Q: What surface of Bacillales phosphoribosyl-ATP pyrophosphatase does this minibinder cover?

Target: MNELEQIIAKRDAERPEGSYTTYLFEKGVDKILKKVGEEAAEVIIAAKNRSHDELKWEAADLLYHLLVLLREQKLPLDAVLATLAERHAQKTEAAEQT

Starting binder: GKSAKELIKEAKKDIKELEREVNRDEGDNESLREFIAQAKFIVRFLADLDADDDEDDRRSARRIARKLKNLIKSLIRQLRARRAAQ

The two are predicted to dock like this:
């Protein structure tokens, strides 16, 4: 995940011609948001089909487009990961005290 | 091939058919009812994509509508097969 974030950041800085990532950044946030919605719908469909091959592809596409969104919003992946880690620690503490 | 608009219209029809099949069945279909709600949301999203000026968005709407329609038809067949076996 962090390596992919770095690749996306380089694509944002360099905007190489013909790159799909360049296309997304040039189109802007609304296009990126549409892609996130599209991939989420495809994940739902792939999961209900019980197709692990399709789900693997669509989940990868969803993750990729989420990282592009985070870059466009200037929100580091590590901030999201820290939030997830904090929520897990709180849930684990509550479970251990019951 | 069929346009996104045609596939979306067919998916809406198929959602209604699945909903009728679920309502006719006395078994536990909570998972299918949840999927029906998800499918209705997806169809609304696809209609918005298809209305966009972006040809890529329209192509995506067509692709996803086809996949959704095929899944719904498969679910209807599975539900009918289960009922016939009882």
């Amino acid at each position: 995940m962090n390596e992919l974030e770095q690749i996306i950041a380089k694509r944002d800085a360099e905007r190489p011609e013909g790159s799909y990532t360049t296309y997304l950044f040039e189109k802007g946030v609304d296009k990126i948001l549409k892609k996130v919605g599209e991939e989420a719908a495809e994940v739902i469909i792939a999961a209900k089909n019980r197709s692990h091959d399709e789900l693997k592809w669509e989940a990868a596409d969803l993750l990729y487009h989420l990282l592009v969104l985070l870059r466009e919003q200037k929100l580091p992946l590590d901030a999201v990961l820290a939030t997830l880690a904090e929520r897990h620690a709180q849930k684990t503490e509550a479970a251990e005290q019951t | 091939g069929k346009s996104a608009k045609e596939l979306i219209k067919e998916a809406k029809k198929d959602i209604k058919e699945l909903e009728r099949e679920v309502n006719r069945d006395e078994g536990d279909n909570e998972s299918l009812r949840e999927f029906i709600a998800q499918a209705k949301f997806i169809v609304r999203f696809l209609a918005d994509l298809d209305a966009d000026d972006d040809e890529d968005d329209r192509r995506s709407a067509r692709r996803i509508a086809r996949k959704l329609k095929n899944l719904i038809k498969s679910l209807i067949r599975q539900l009918r097969a289960r009922r016939a076996a009882q």

A: A helical face, running from the target's K31, K34 and K35, past acidic E38 and E42 and nonpolar A41, I44 and I45, to K48 and N49. The binder meets it with its second and third helices and the loop between them. All structures and binding effects here are predictions and may be mistaken.

Q: The starting design is the reference until something outranks it. The first trial is I42R/F45I/R63M/L68E. Binder I42 touches target A41 and I44, F45 covers target K34, G37 and E38, R63 pairs with target E42, and L68 meets target I45.

A: Computed binding goes down sharply, with no reliable pose. Putting charges against nonpolar surface is a plausible cause, though no substitution is isolated.

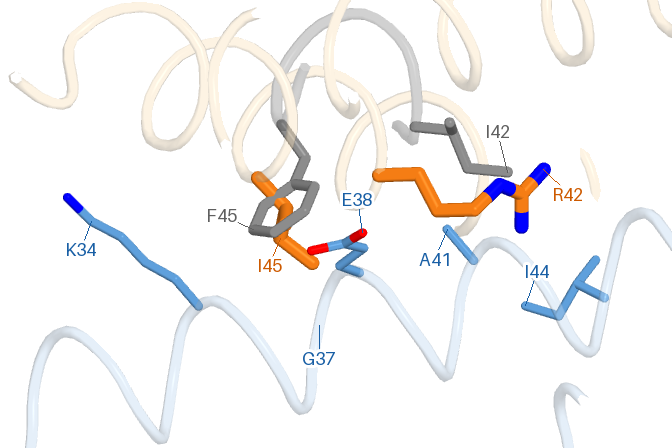
F45I and I42R near target K34, G37, E38, A41 and I44, with old side chains gray, new ones orange and target residues blue. These views use one predicted model apiece and draw its polar contacts as dashes; the text follows the consensus of the predictions, so the two can differ.

Q: What about D48S/L71V? In the binder, second-helix D48 has no steady contact, while third-helix L71 touches target I45, K48 and N49.

A: This ranks higher and becomes the reference. V71 keeps those partners and S48 has none. Binder F35 gains target I44 and L75 gains target K48, while I42 loses target I44 and D54 its hydrogen bond to target Y23. The smaller valine may let the helices settle differently.

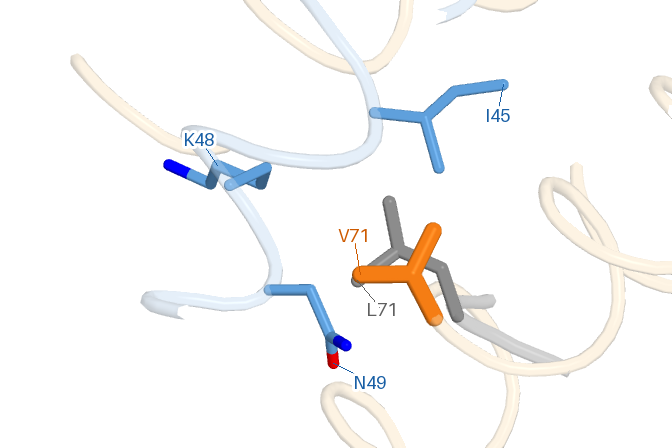
L71V beside target I45, K48 and N49.

Q: And E30P/F41Q, at second-helix positions that make no lasting target contact?

A: Predicted affinity is lower. Neither new residue engages the target, so contacts don't explain it. Proline or the loss of an aromatic ring might unsettle the binder's fold.

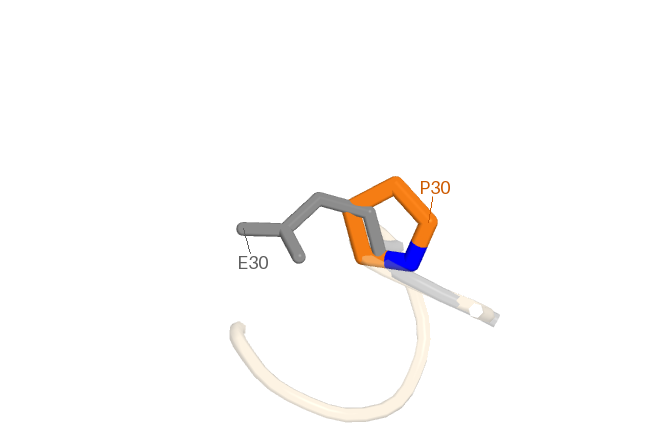
E30P, with no target residue close enough to draw.

Q: How does F45Q/D52N fare? Binder F45 lies across target K34, G37 and E38, and loop residue D52 forms a salt bridge with that lysine.

A: The modelled interaction gets much weaker. Q45 reaches only target G37, hydrogen-bonding to its backbone, and N52 just grazes target K34. Glycine leaves room that a broad ring probably fills better than an amide.

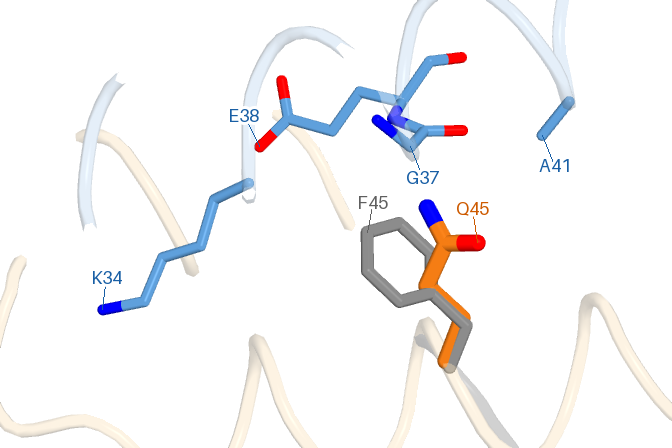
F45Q near target K34, G37, E38 and A41.

Q: Next is K16D/L75Q. Binder K16, in the first helix, has no stable partner on the target; L75 rests against target K48.

A: Computed binding goes up, making this the reference. Q75 still meets target K48, D16 stays uninvolved, and binder F35 loses target I44. Glutamine may suit a lysine neighbor, but the contacts offer no clear explanation.

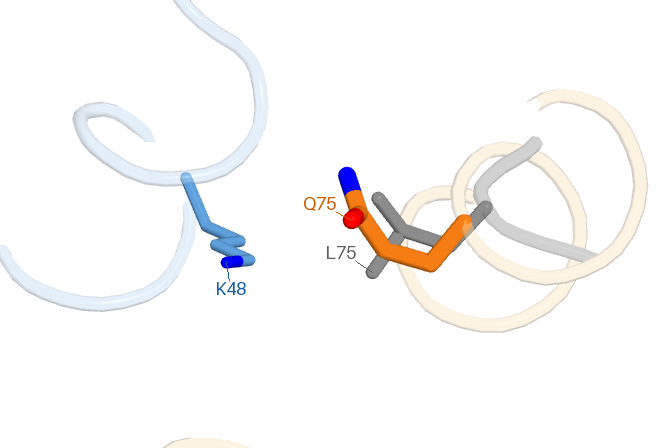
L75Q beside target K48.

Q: What happens with D56E/S60D/R63D/V71I? Along the binder's third helix, D56 pairs with target K31, S60 hydrogen-bonds to target E38, R63 pairs with target E42 near K35, and V71 touches target I45, K48 and N49.

A: It ranks far lower. E56 keeps its bridge and bonds to target Y23, while D60 pairs with target K35 but sits against the like-charged E38. D63 has no partner, I71 loses target I45, and binder K67 loses target E58. Extra acid facing the target's glutamates probably outweighs the gains.

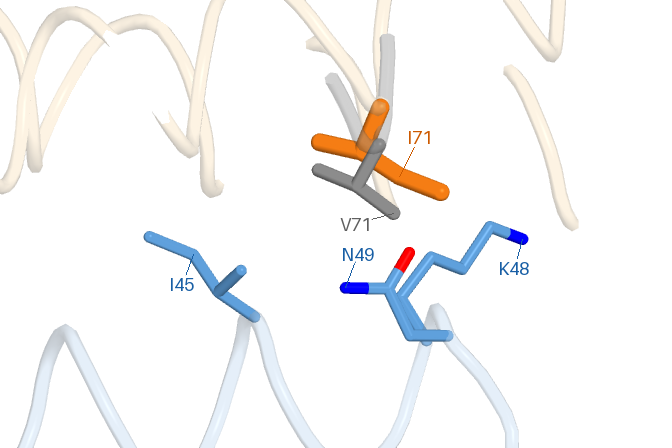
V71I beside target I45, K48 and N49.

Q: Consider S31D/L49H/D52Y/Q75H. Binder S31 brushes target K48 and Q75 rests against it, L49 touches target K34 and E38, and D52 pairs with target K34.

A: Predicted affinity is much lower. H49 retains only target K34, Y52 has no steady partner, and D31 and H75 merely skim target K48. Binder S60 also loses its hydrogen bond to target E38. Looser packing at both ends may be responsible.

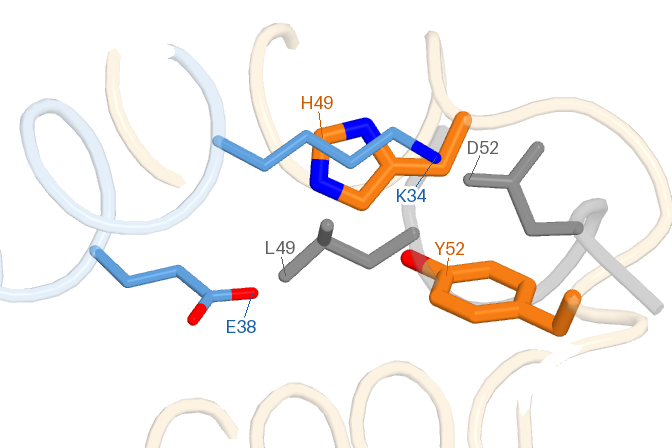
L49H and D52Y near target K34 and E38.

Q: What of K5R/E34T/D52S/R62H? Of these binder residues, only D52 has a steady contact, its salt bridge to target K34.

A: The modelled interaction gets stronger, and this becomes the reference. S52 hardly reaches target K34 and the other new residues stay clear, but binder D54 regains its hydrogen bond to target Y23. The bridge from position 52 seems dispensable, perhaps because binder D57 also pairs with that lysine. No single substitution can take the credit.

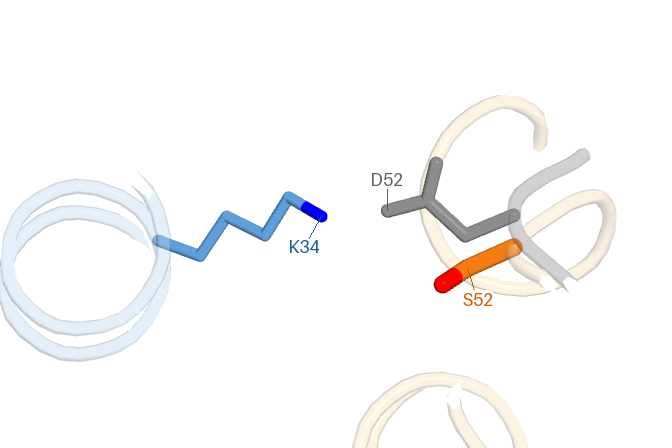
D52S near target K34.

Q: How about S52R/K67F? Binder S52 grazes target K34, while third-helix K67 pairs with target E42 and E58 and lies against I45.

A: Computed binding goes down steeply, and the placement becomes uncertain. Phenylalanine cannot form those salt bridges, and arginine may repel target K34.

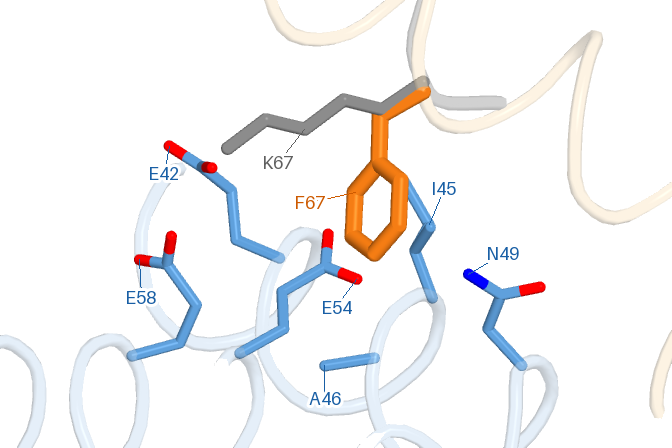
K67F laid onto the reference pose, near target E42, I45 and E58.

Q: And D57W/L68Y? Binder D57 pairs with target K31 and K34, close to E38, and L68 touches target I45.

A: The variant ranks far below the reference, without a dependable pose. Tryptophan removes a charge suited to the lysines, and tyrosine may be too bulky at position 68.

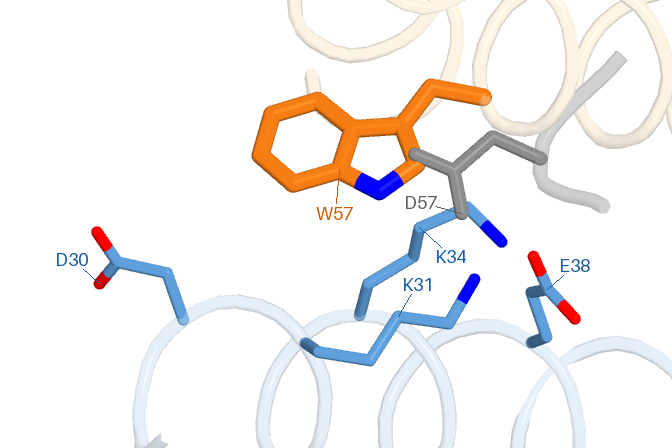
D57W near target D30, K31, K34 and E38.

Q: What does L68I/V71T do? Both binder residues touch target I45, and V71 also meets target K48 and N49.

A: Predicted affinity is about the same, so the reference stays. I68 holds target I45. T71 loses it but keeps its other partners and hydrogen-bonds to target N49, while binder Q38 loses target I44. The new bond may offset the lost packing.

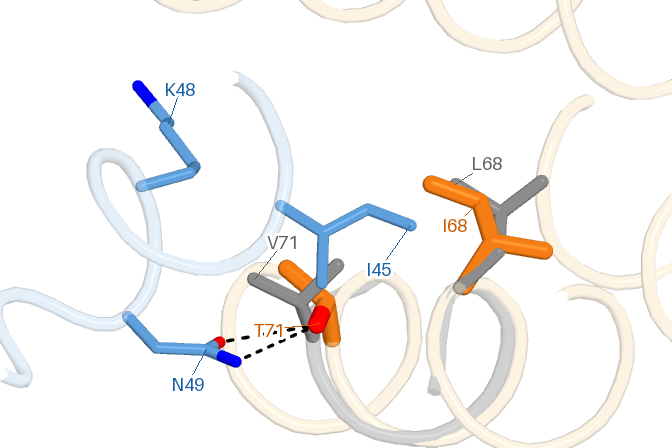
V71T and L68I beside target I45, K48 and N49.

Q: And L68Y/V71M, replacing the same pair over target I45?

A: Here the modelled interaction gets far weaker, and no convincing pose emerges. Both side chains grow, which suggests crowding.

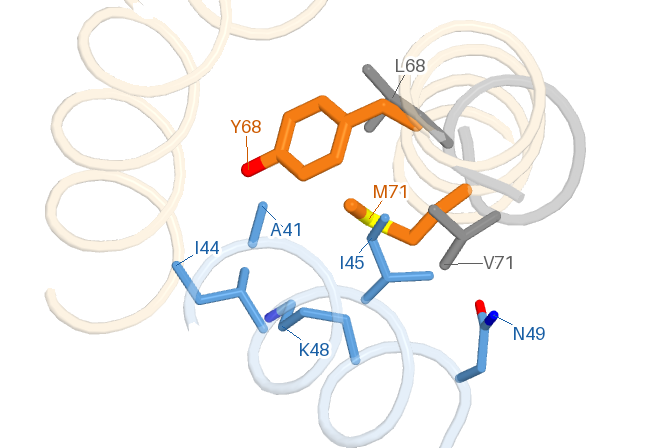
V71M and L68Y near target A41, I44, I45, K48 and N49.

Q: Take Q38K/I42K/S60D/K67V. Binder Q38 touches target I44, I42 meets target A41, S60 bonds to target E38, and K67 spans target E42, I45 and E58.

A: Computed binding goes down a long way, with the pose unresolved. Lysines would face nonpolar surface, aspartate would face an acid, and valine cannot form salt bridges; any of these could contribute.

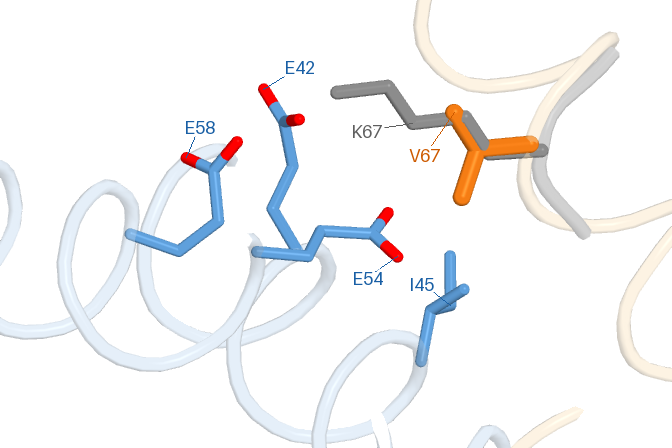
K67V laid onto the reference pose, near target E42, I45, E54 and E58.

Q: What about S60N/L68W, where binder S60 hydrogen-bonds to target E38 and L68 meets target I45?

A: It ranks much lower. N60 keeps the bond, and W68 touches both target I44 and I45. However, binder S31 loses its hydrogen bond to target K48, K67 loses target E58, and R63 moves away from the like-charged target K35. The large ring may shift the binder out of place.

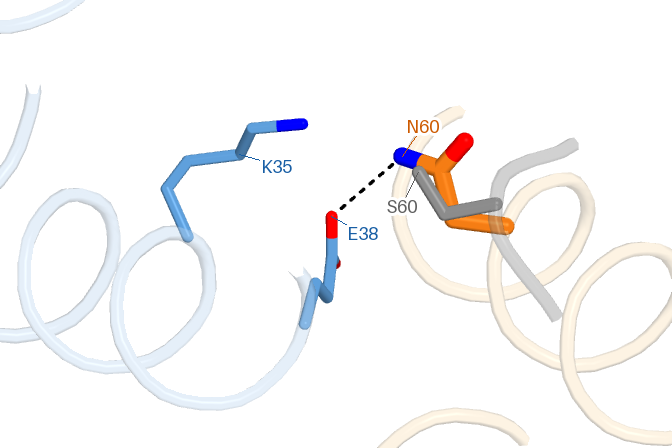
S60N near target K35 and E38.

Q: How does F45L/I64V compare? Binder F45 covers target K34, G37 and E38, and third-helix I64 touches target E38 and E42.

A: Predicted affinity is far lower. L45 keeps only target G37, and V64 only target E42. Binder L49 and D57 also draw away from target E38. The smaller side chains apparently leave that glutamate's carbon chain poorly covered.

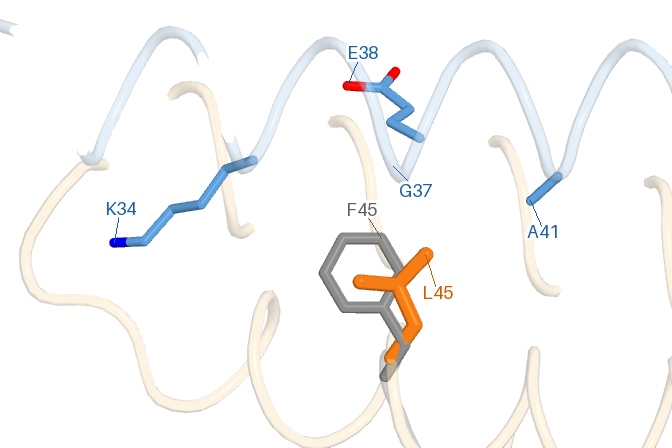
F45L near target K34, G37, E38 and A41.

Q: And F45S/K67F, replacing the binder's ring over target G37 and its lysine paired with target E42 and E58?

A: The modelled interaction gets much weaker, leaving no trustworthy pose. Broad packing and charge pairing are removed together, and probably both matter.

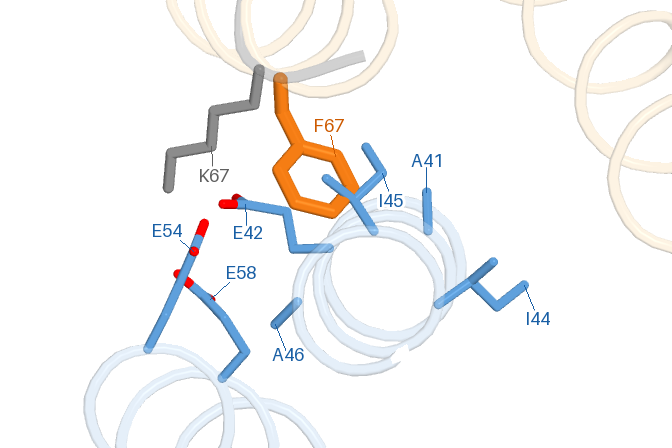
K67F laid onto the reference pose, near target E42, I45 and E58.

Q: What about F35M/D54R/D56E/I64L? Binder F35 touches target K48, D54 bonds to target Y23 and pairs with K27 and K31, D56 pairs with target K31, and I64 meets target E38 and E42.

A: Computed binding goes down heavily, and the binder's position is unclear. Arginine facing the target's lysines is a likely culprit, though it isn't tested alone.

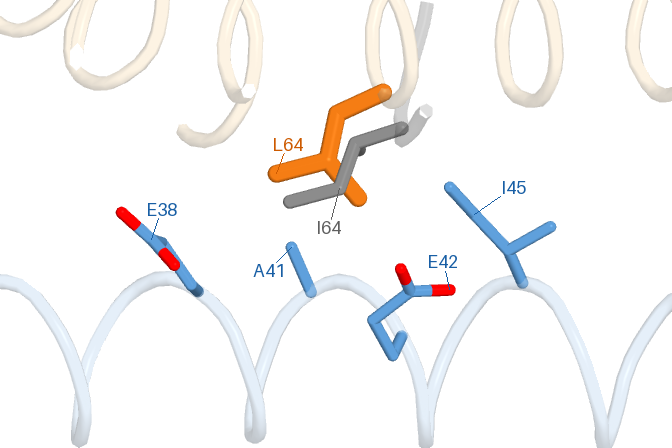
I64L near target E38, A41, E42 and I45.

Q: Which design is best overall?

A: The one carrying D48S/L71V, K16D/L75Q and K5R/E34T/D52S/R62H. It ranks far higher than the start, with a confidently predicted interface.

Final binder: GKSARELIKEAKKDIDELEREVNRDEGDNESLRTFIAQAKFIVRFLASLDASDDEDDRRSAHRIARKLKNVIKSQIRQLRARRAAQ

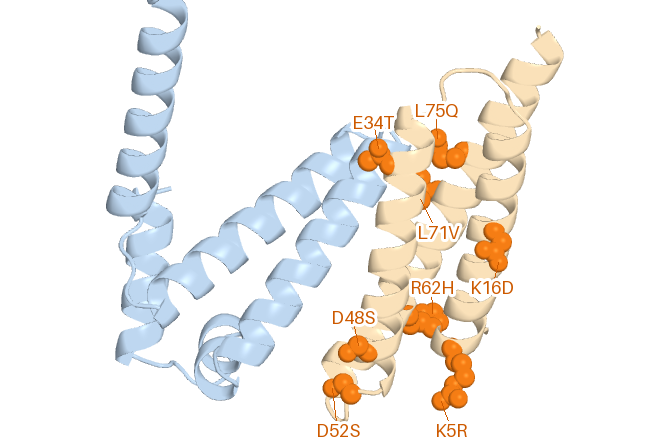
The final complex, target pale blue and binder pale orange, with side chains that differ from the start as orange spheres.

Q: So what does this target want from a binder?

A: The predictions favor a nonpolar center flanked by matched charges, though substitutions always come in groups, so each preference is an inference. On the binder, that means aromatic F45 over target G37, with I42, L49 and I64 around it, leucine or isoleucine at 68 against target I45, and compact valine or threonine at 71. Acidic D54, D56 and D57 suit the target's lysines around K31, while basic R63 and K67 suit target E42 and E58. Small, neutral S60 bonds to target E38, and S31, F35 and Q75 meet target K48.

They disfavor shrinking binder F45, large rings at 68, charges against the nonpolar patch, acid facing target E38, and giving up the binder's acidic cluster or K67.